# Lecture Notes: A Nanobody Against Hemoglobin Subunit Zeta

Target, hemoglobin subunit zeta from Pelobates, numbered sequentially along the chain shown: MVLQDSERALIQTFCDKIAPKADALGVEIMERYANAYPQITDYFKKPDSSINKPVMIGHGGKLLISFGDAIKNYDNLKCSLGSLTDLHLNTHNVSREPYKLLNHSILITFAVNFSPEFKNYQMENAWRKFLDEIACVMTSKN

Binder, the starting nanobody, also numbered sequentially: QVQLQESGGGLVQAGGSLRLSCAASGSDISGGDMGWYRQAPGKQREFVAISGPDWEFYAGSVKGRFTISRDNAKNTVYLQMNSLEPEDTAVYYCNVLLGGEYYWGQGTQVTVSA

Predicted complex (target, then binder):
Amino acid sequence: MVLQDSERALIQTFCDKIAPKADALGVEIMERYANAYPQITDYFKKPDSSINKPVMIGHGGKLLISFGDAIKNYDNLKCSLGSLTDLHLNTHNVSREPYKLLNHSILITFAVNFSPEFKNYQMENAWRKFLDEIACVMTSKN
Amino acid sequence: QVQLQESGGGLVQAGGSLRLSCAASGSDISGGDMGWYRQAPGKQREFVAISGPDWEFYAGSVKGRFTISRDNAKNTVYLQMNSLEPEDTAVYYCNVLLGGEYYWGQGTQVTVSA
Repeated sequence: MVLQDSERALIQTFCDKIAPKADALGVEIMERYANAYPQITDYFKKPDSSINKPVMIGHGGKLLISFGDAIKNYDNLKCSLGSLTDLHLNTHNVSREPYKLLNHSILITFAVNFSPEFKNYQMENAWRKFLDEIACVMTSKN
Repeated sequence: QVQLQESGGGLVQAGGSLRLSCAASGSDISGGDMGWYRQAPGKQREFVAISGPDWEFYAGSVKGRFTISRDNAKNTVYLQMNSLEPEDTAVYYCNVLLGGEYYWGQGTQVTVSA
């Protein structure tokens, strides 16, 4: 599951396109994700049980910015992902399905917003591998 | 390039079962993410189920009653719907995310009478 040099280059180039739009894309990602997995809102609730929507929506943008940092420091991926440790989807359950669903939501958002740049099997495959590796690192910390 | 055709919808009484099919043509979808969504009149389209290459996920409202499966040799995804309730009445759409593209089918009507 290690990225080849050509795959790393594809992801780095695409991250430059994402960065100016990270906030808006992040909102779209989190809305798609929450539609499929409403229980995600439990991780963003205030003490009064209301949803902290600004924090939830802001998480998507942090995700996208962190991908740029992660690919630049790919050989040290675990250290690069430290800024994402605030989201704990289920630290006592080693289930990967919620992260797979999040990755699915990210890929849809890219497909919808970046035609023709993302309309490419090699680009999609590179992102699937990268996102799966990130999910693996995030779930290994328990 | 990918074309999706849903079938298997219809009228069924509450407690009954239906099996939806979504046949794909134009490309092999075995590496993609294949999903089912539904939309009732006057409501937003909502997630039902997704099958990735080696994982699956269900909306809470259908978990335990609906089963997504795929037959990669037939380039087809299925949704087995058991213990149907009137609130399951909707147009059901399949979709595929593959090759950087997000494809939708035309939808098939499911009506569950009390």

The structures and the binding effects in these notes all come from computation, not from measurement, and whether any of these designs really binds is unknown.

## The third loop: positions 97 to 102

The first variant put tyrosine in place of Leu97, in the binder's third loop (CDR3). It was far inferior by the score, so the starting design remained the best. Leu97 had packed against His104, Leu107 and Ile108 on the target's helices, and its backbone had hydrogen-bonded to the target's Arg128. With tyrosine, the model found no placement it could trust. The larger, more polar ring was probably a poor substitute for a compact greasy side chain there.

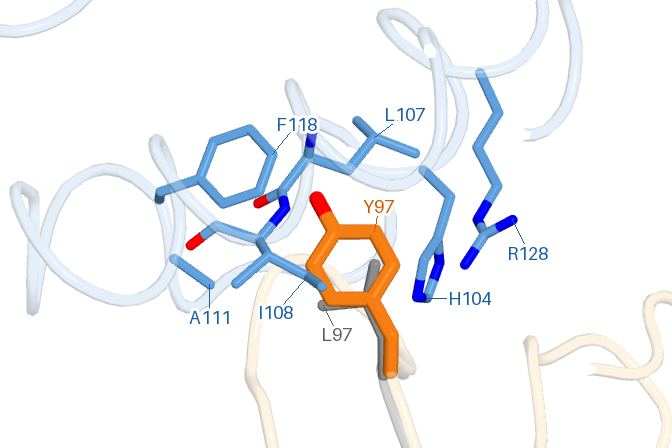
Tyrosine in place of Leu97, laid onto the earlier design's pose, with target residues including His104, Leu107 and Ile108; the old side chain is gray, the new one orange and the target blue. Only one of the repeated predictions is pictured each time, with dashes for its possible hydrogen bonds; the text goes by what most predictions agree on, which may be fewer bonds.

The next variant carried aspartate in place of Glu101, further along the same loop. The modelled interface deteriorated greatly, and the best design so far did not change. Glu101 had packed against the target's Lys119, in a loop. Aspartate keeps the negative charge and is only one carbon shorter, yet no reliable pose emerged. The contacts do not explain so large a drop.

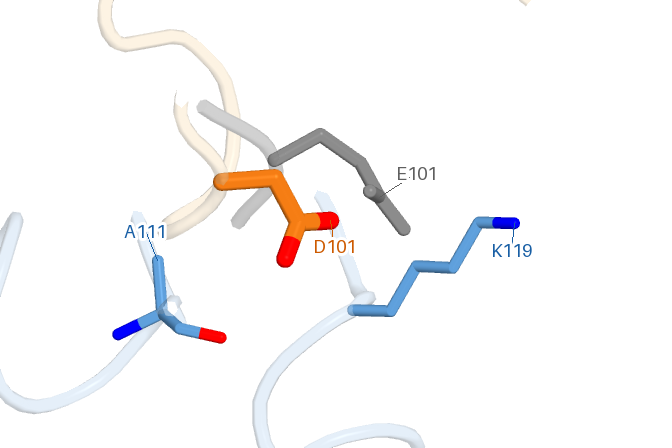
Aspartate in place of Glu101, laid onto the earlier design's pose, with target residues Ala111 and Lys119.

Another variant had arginine in place of Tyr102, near the end of CDR3. By the score it was far inferior, and it was set aside. Tyr102 had packed against the target's Ile108, and the arginine version gave no dependable pose. A likely reason is that a charged side chain suits a greasy isoleucine less well than an aromatic ring does.

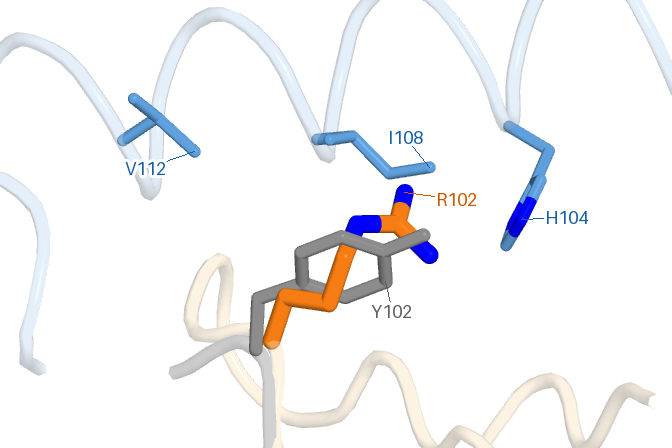
Arginine in place of Tyr102, laid onto the earlier design's pose, with target residues His104, Ile108 and Val112.

Two neighbors then changed together: asparagine in place of Gly100 and proline in place of Glu101. This variant too was far inferior by the score, and the best design so far stood. Gly100 had hydrogen-bonded through its backbone to the target's Glu124, while Glu101 had packed on Lys119. The pair left no trustworthy pose. Proline removes a negative charge beside a lysine, which may have hurt, but the two mutations cannot be separated.

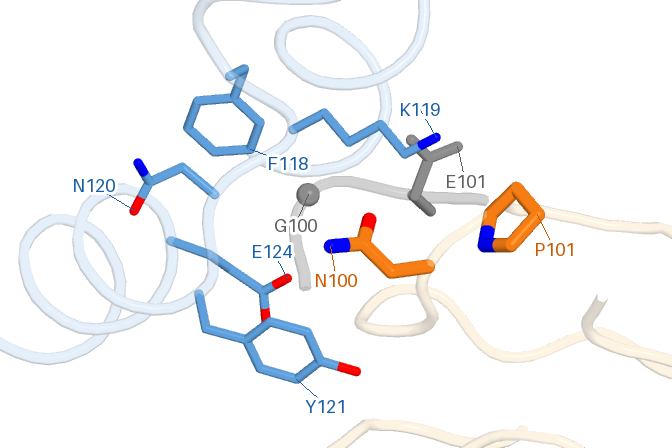
Asparagine in place of Gly100 and proline in place of Glu101, laid onto the earlier design's pose, with target residues including Lys119, Asn120 and Glu124.

## Positions 56 and 101 together

The following variant paired leucine in place of Glu56, in the second loop (CDR2), with aspartate in place of Glu101. It was superior by the score and became the best design so far. Asp101 still packed on the target's Lys119 and now formed a salt bridge with it. Position 56 made only slight contact with the target's Glu97 before and after, while the binder's unchanged Phe57 gained packing on Pro98. Opposite charges at Asp101 and Lys119 plausibly helped, but the same aspartate had done badly without Leu56, so the credit belongs to the pair.

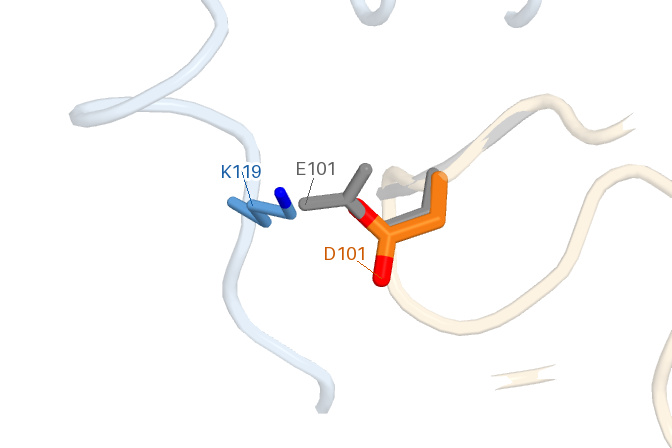
Aspartate in place of Glu101, with target residue Lys119.

## Greasy positions 97 and 50

Position 97 came up again, with threonine in place of Leu97. The modelled interface deteriorated greatly, and the mutation was not kept. Leucine's packing on His104, Leu107 and Ile108 was the contact at stake, and no confident placement replaced it. Threonine is smaller and more polar, so it probably offered less to this greasy patch.

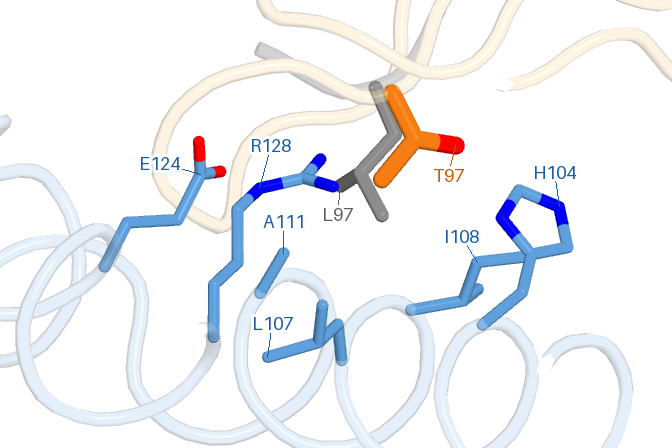
Threonine in place of Leu97, laid onto the earlier design's pose, with target residues including His104, Leu107 and Ile108.

Threonine was also tried in place of Ile50, in CDR2. That variant was far inferior by the score, and the best design so far was unchanged. Ile50 had packed against the target's His104, whereas the threonine version had no pose worth trusting. The added polarity of threonine's hydroxyl may have been unwelcome at this contact.

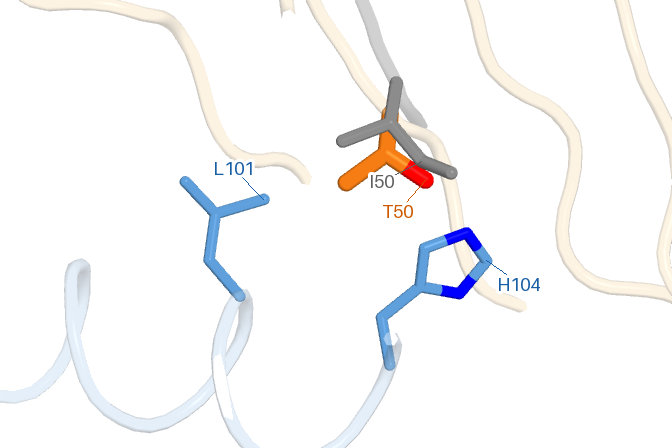
Threonine in place of Ile50, with target residues Leu101 and His104.

## Position 57, with a change at 31

Next came histidine in place of Phe57, in CDR2. The modelled interface improved, and this variant became the best design so far. Phe57 had packed on the target's Tyr37, Glu97, Pro98 and Leu101. His57 gave up the Pro98 contact and kept the other three, while its side chain gained hydrogen bonds to Glu97 and to the backbone of Ala36. Histidine is aromatic yet can hydrogen-bond, which phenylalanine's side chain cannot, and that probably accounts for the gain.

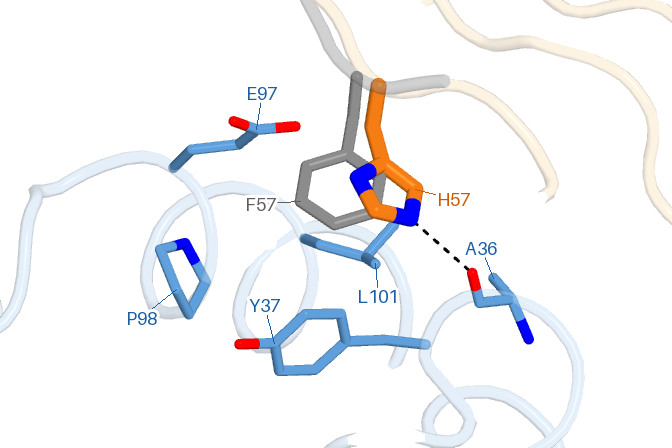
Histidine in place of Phe57, with target residues Ala36, Tyr37, Glu97, Pro98 and Leu101.

A double variant followed, with tryptophan in place of Gly31, in the first loop (CDR1), and glycine in place of His57. It proved far inferior by the score and was dropped. Gly31 had only grazed the target's Arg128, but His57 had supplied the packing and hydrogen bonds just described. No credible pose was found. Glycine has no side chain to make those contacts, a plausible cause, though the bulky tryptophan may share the blame.

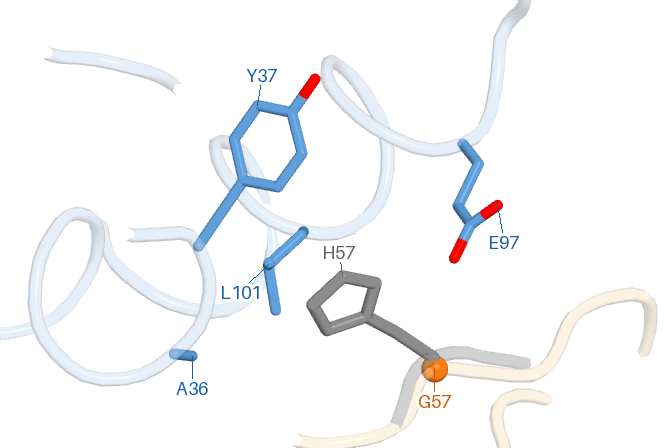
Glycine in place of His57, laid onto the earlier design's pose, with target residues Ala36, Tyr37, Glu97 and Leu101.

## Positions 97, 33 and 100

A further variant placed phenylalanine in place of Leu97. By the score it was far inferior, so leucine stayed. This time there was a pose to inspect: Phe97 still packed on the target's Leu107 and Ile108 and reached Ala111, but it lost His104. The binder's Gly99 also lost its backbone-to-backbone hydrogen bond with Asn120. Phenylalanine is greasy enough, so its larger ring may simply have fitted less well.

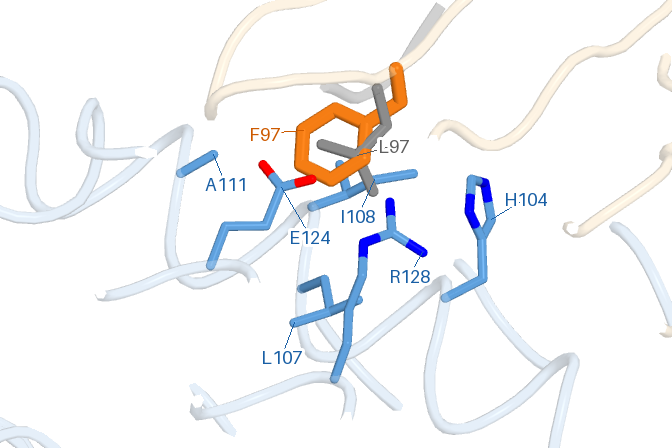
Phenylalanine in place of Leu97, with target residues including His104, Leu107, Ile108 and Ala111.

In CDR1, serine was tried in place of Asp33. The modelled interface deteriorated greatly, and the best design so far was retained. Asp33 had packed on and hydrogen-bonded to the target's His104, and had formed a salt bridge with Arg128. The serine variant yielded no firm pose. Serine carries no charge to pair with the arginine, which is the likeliest reason.

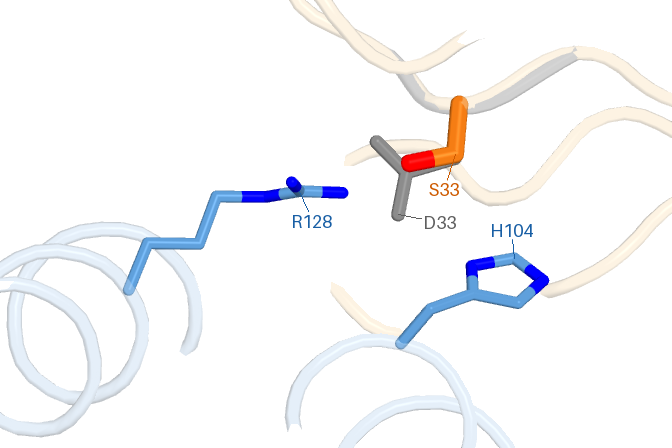
Serine in place of Asp33, laid onto the earlier design's pose, with target residues His104 and Arg128.

Position 33 changed again, to glutamate in place of Asp33, alongside tyrosine in place of Gly100. This variant was far inferior by the score and went no further. At stake were Asp33's contacts with His104 and Arg128 and the backbone hydrogen bond from Gly100 to Glu124, and the model gave no settled pose. Glutamate keeps the charge but is longer, and tyrosine adds a large ring where there was no side chain. Either could have done the harm.

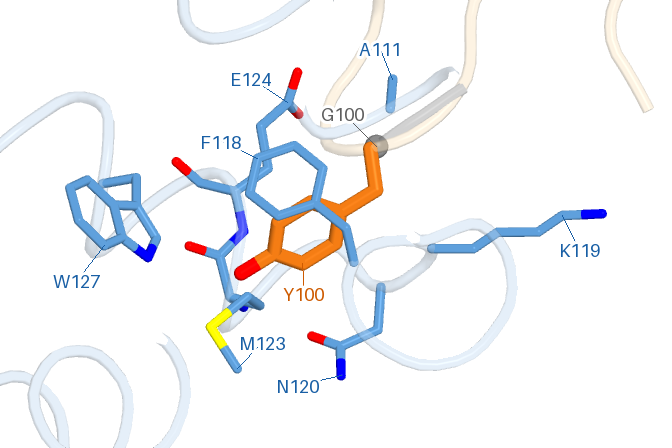
Tyrosine in place of Gly100, laid onto the earlier design's pose, with target residues including Phe118, Lys119, Asn120 and Glu124.

Position 100 was then tested alone, with histidine in place of Gly100. Again the variant was far inferior by the score, and glycine was kept. Gly100 had touched the target's Glu124 through a backbone hydrogen bond, and no reliable pose showed whether that survived. Any side chain adds bulk here, and the loop probably had little room for it.

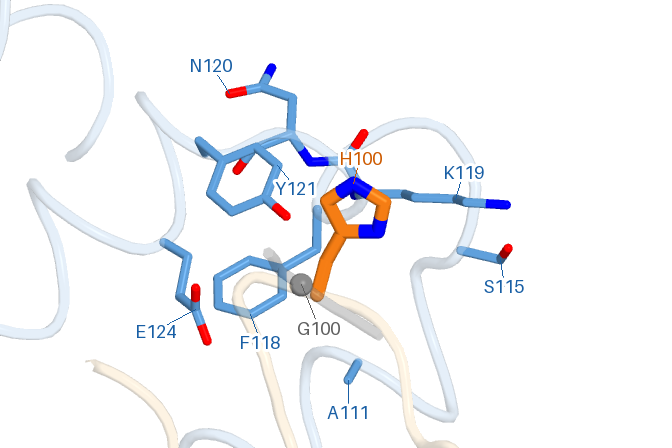
Histidine in place of Gly100, laid onto the earlier design's pose, with target residues including Phe118, Lys119, Asn120 and Glu124.

## The second loop again: positions 50, 54 and 56

Valine in place of Ile50 made the next variant. It was superior by the score and became the best design so far. Val50 packed on the target's His104 just as Ile50 had, so the listed contacts do not explain the gain. Valine is one carbon smaller and still greasy, which may have eased the fit.

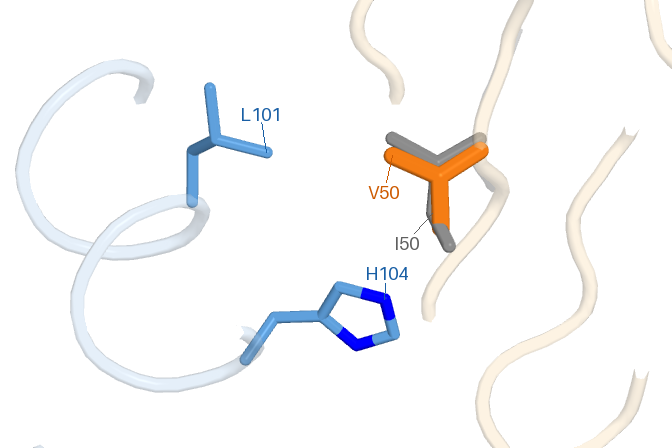
Valine in place of Ile50, with target residues Leu101 and His104.

Two charged positions then changed at once: leucine in place of Asp54, in CDR2, and glutamate in place of Asp101, in CDR3. The modelled interface deteriorated greatly, and neither mutation was carried forward. Asp54 had formed a salt bridge with the target's Lys100, and Asp101 another with Lys119. No pose could be relied on. Leucine cannot pair with a lysine's charge, a probable loss, but the variant does not isolate it.

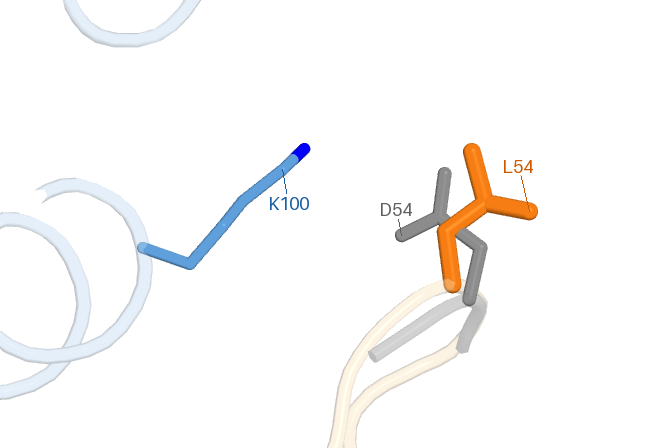
Leucine in place of Asp54, laid onto the earlier design's pose, with target residue Lys100.

Position 56 was revisited with glutamate in place of Leu56. The variant was level with the best design so far by the score, and did not replace it. Both side chains made only slight contact with the target's Glu97, which fits the lack of any clear effect.

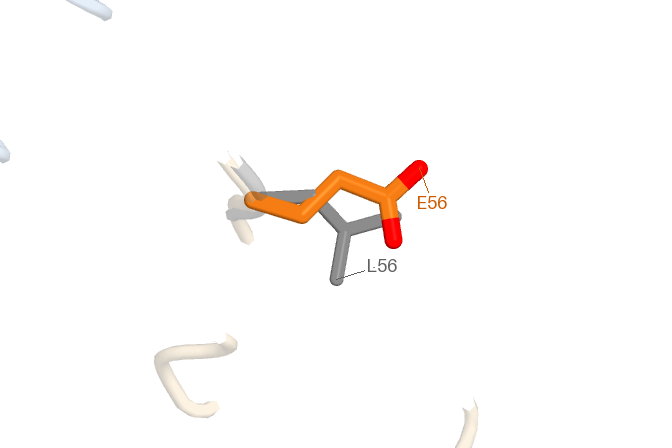
Glutamate in place of Leu56, with no target residue close enough to be drawn.

## Positions 98 and 99

Another CDR3 pair put valine in place of Leu98 and serine in place of Gly99. It was about equal by the score, and the best design so far was kept. Leu98 had packed on the target's Tyr121, while Val98 only brushed Glu124. Ser99 preserved both backbone hydrogen bonds, to Asn120 and Glu124. Elsewhere, the binder's Ser27 lost a hydrogen bond to Tyr121 and Leu97 lost its packing on His104. Those losses would suggest a worse result, so the contacts do not explain the tie.

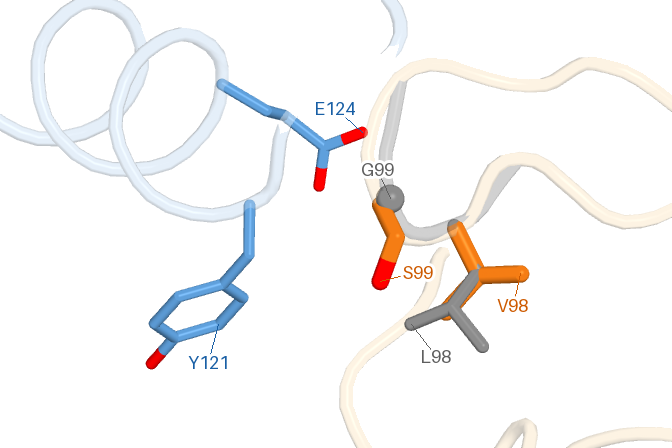
Valine in place of Leu98 and serine in place of Gly99, with target residues Tyr121 and Glu124.

## The overall best design

The overall best was the variant that introduced Val50, which also carried Leu56, His57 and Asp101. It was far superior to the starting design by the score, though its modelled interface earned only moderate confidence.

Final design: QVQLQESGGGLVQAGGSLRLSCAASGSDISGGDMGWYRQAPGKQREFVAVSGPDWLHYAGSVKGRFTISRDNAKNTVYLQMNSLEPEDTAVYYCNVLLGGDYYWGQGTQVTVSA

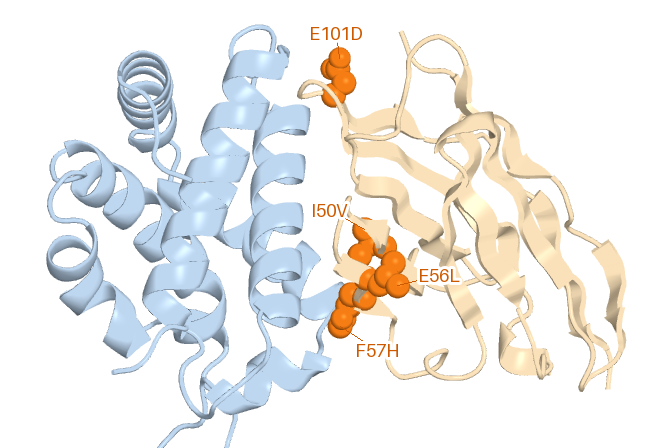
The whole final complex, with the target pale blue, the binder pale orange and the side chains that differ from the start shown as orange spheres.

## What this target wants from a binder

The predictions favor a compact greasy core facing the target's His104, Leu107 and Ile108. Leucine was best at position 97, where tyrosine, threonine and phenylalanine all did far worse. Position 50 favored valine over isoleucine, and threonine did poorly there. Tyr102 is worth keeping against Ile108, though only arginine was tried.

Around that core, the predictions favor acids facing the target's basic residues. Asp33 met His104 and Arg128, and serine failed in its place; glutamate was tried only alongside another mutation. Asp54 faced Lys100, but its loss was never tested alone. Asp101 faced Lys119, with a caution: it failed in the starting design, yet was part of the better ones.

At position 57, histidine's mix of ring and hydrogen bonding was favored over phenylalanine. Position 100 is best left as glycine: histidine alone failed, as did asparagine and tyrosine in pairs. Position 56 looks permissive, since leucine and glutamate scored alike in the later design. The things to avoid are bulk at 97 or 100, added polarity at 50 or 97, and the loss of negative charge at 33.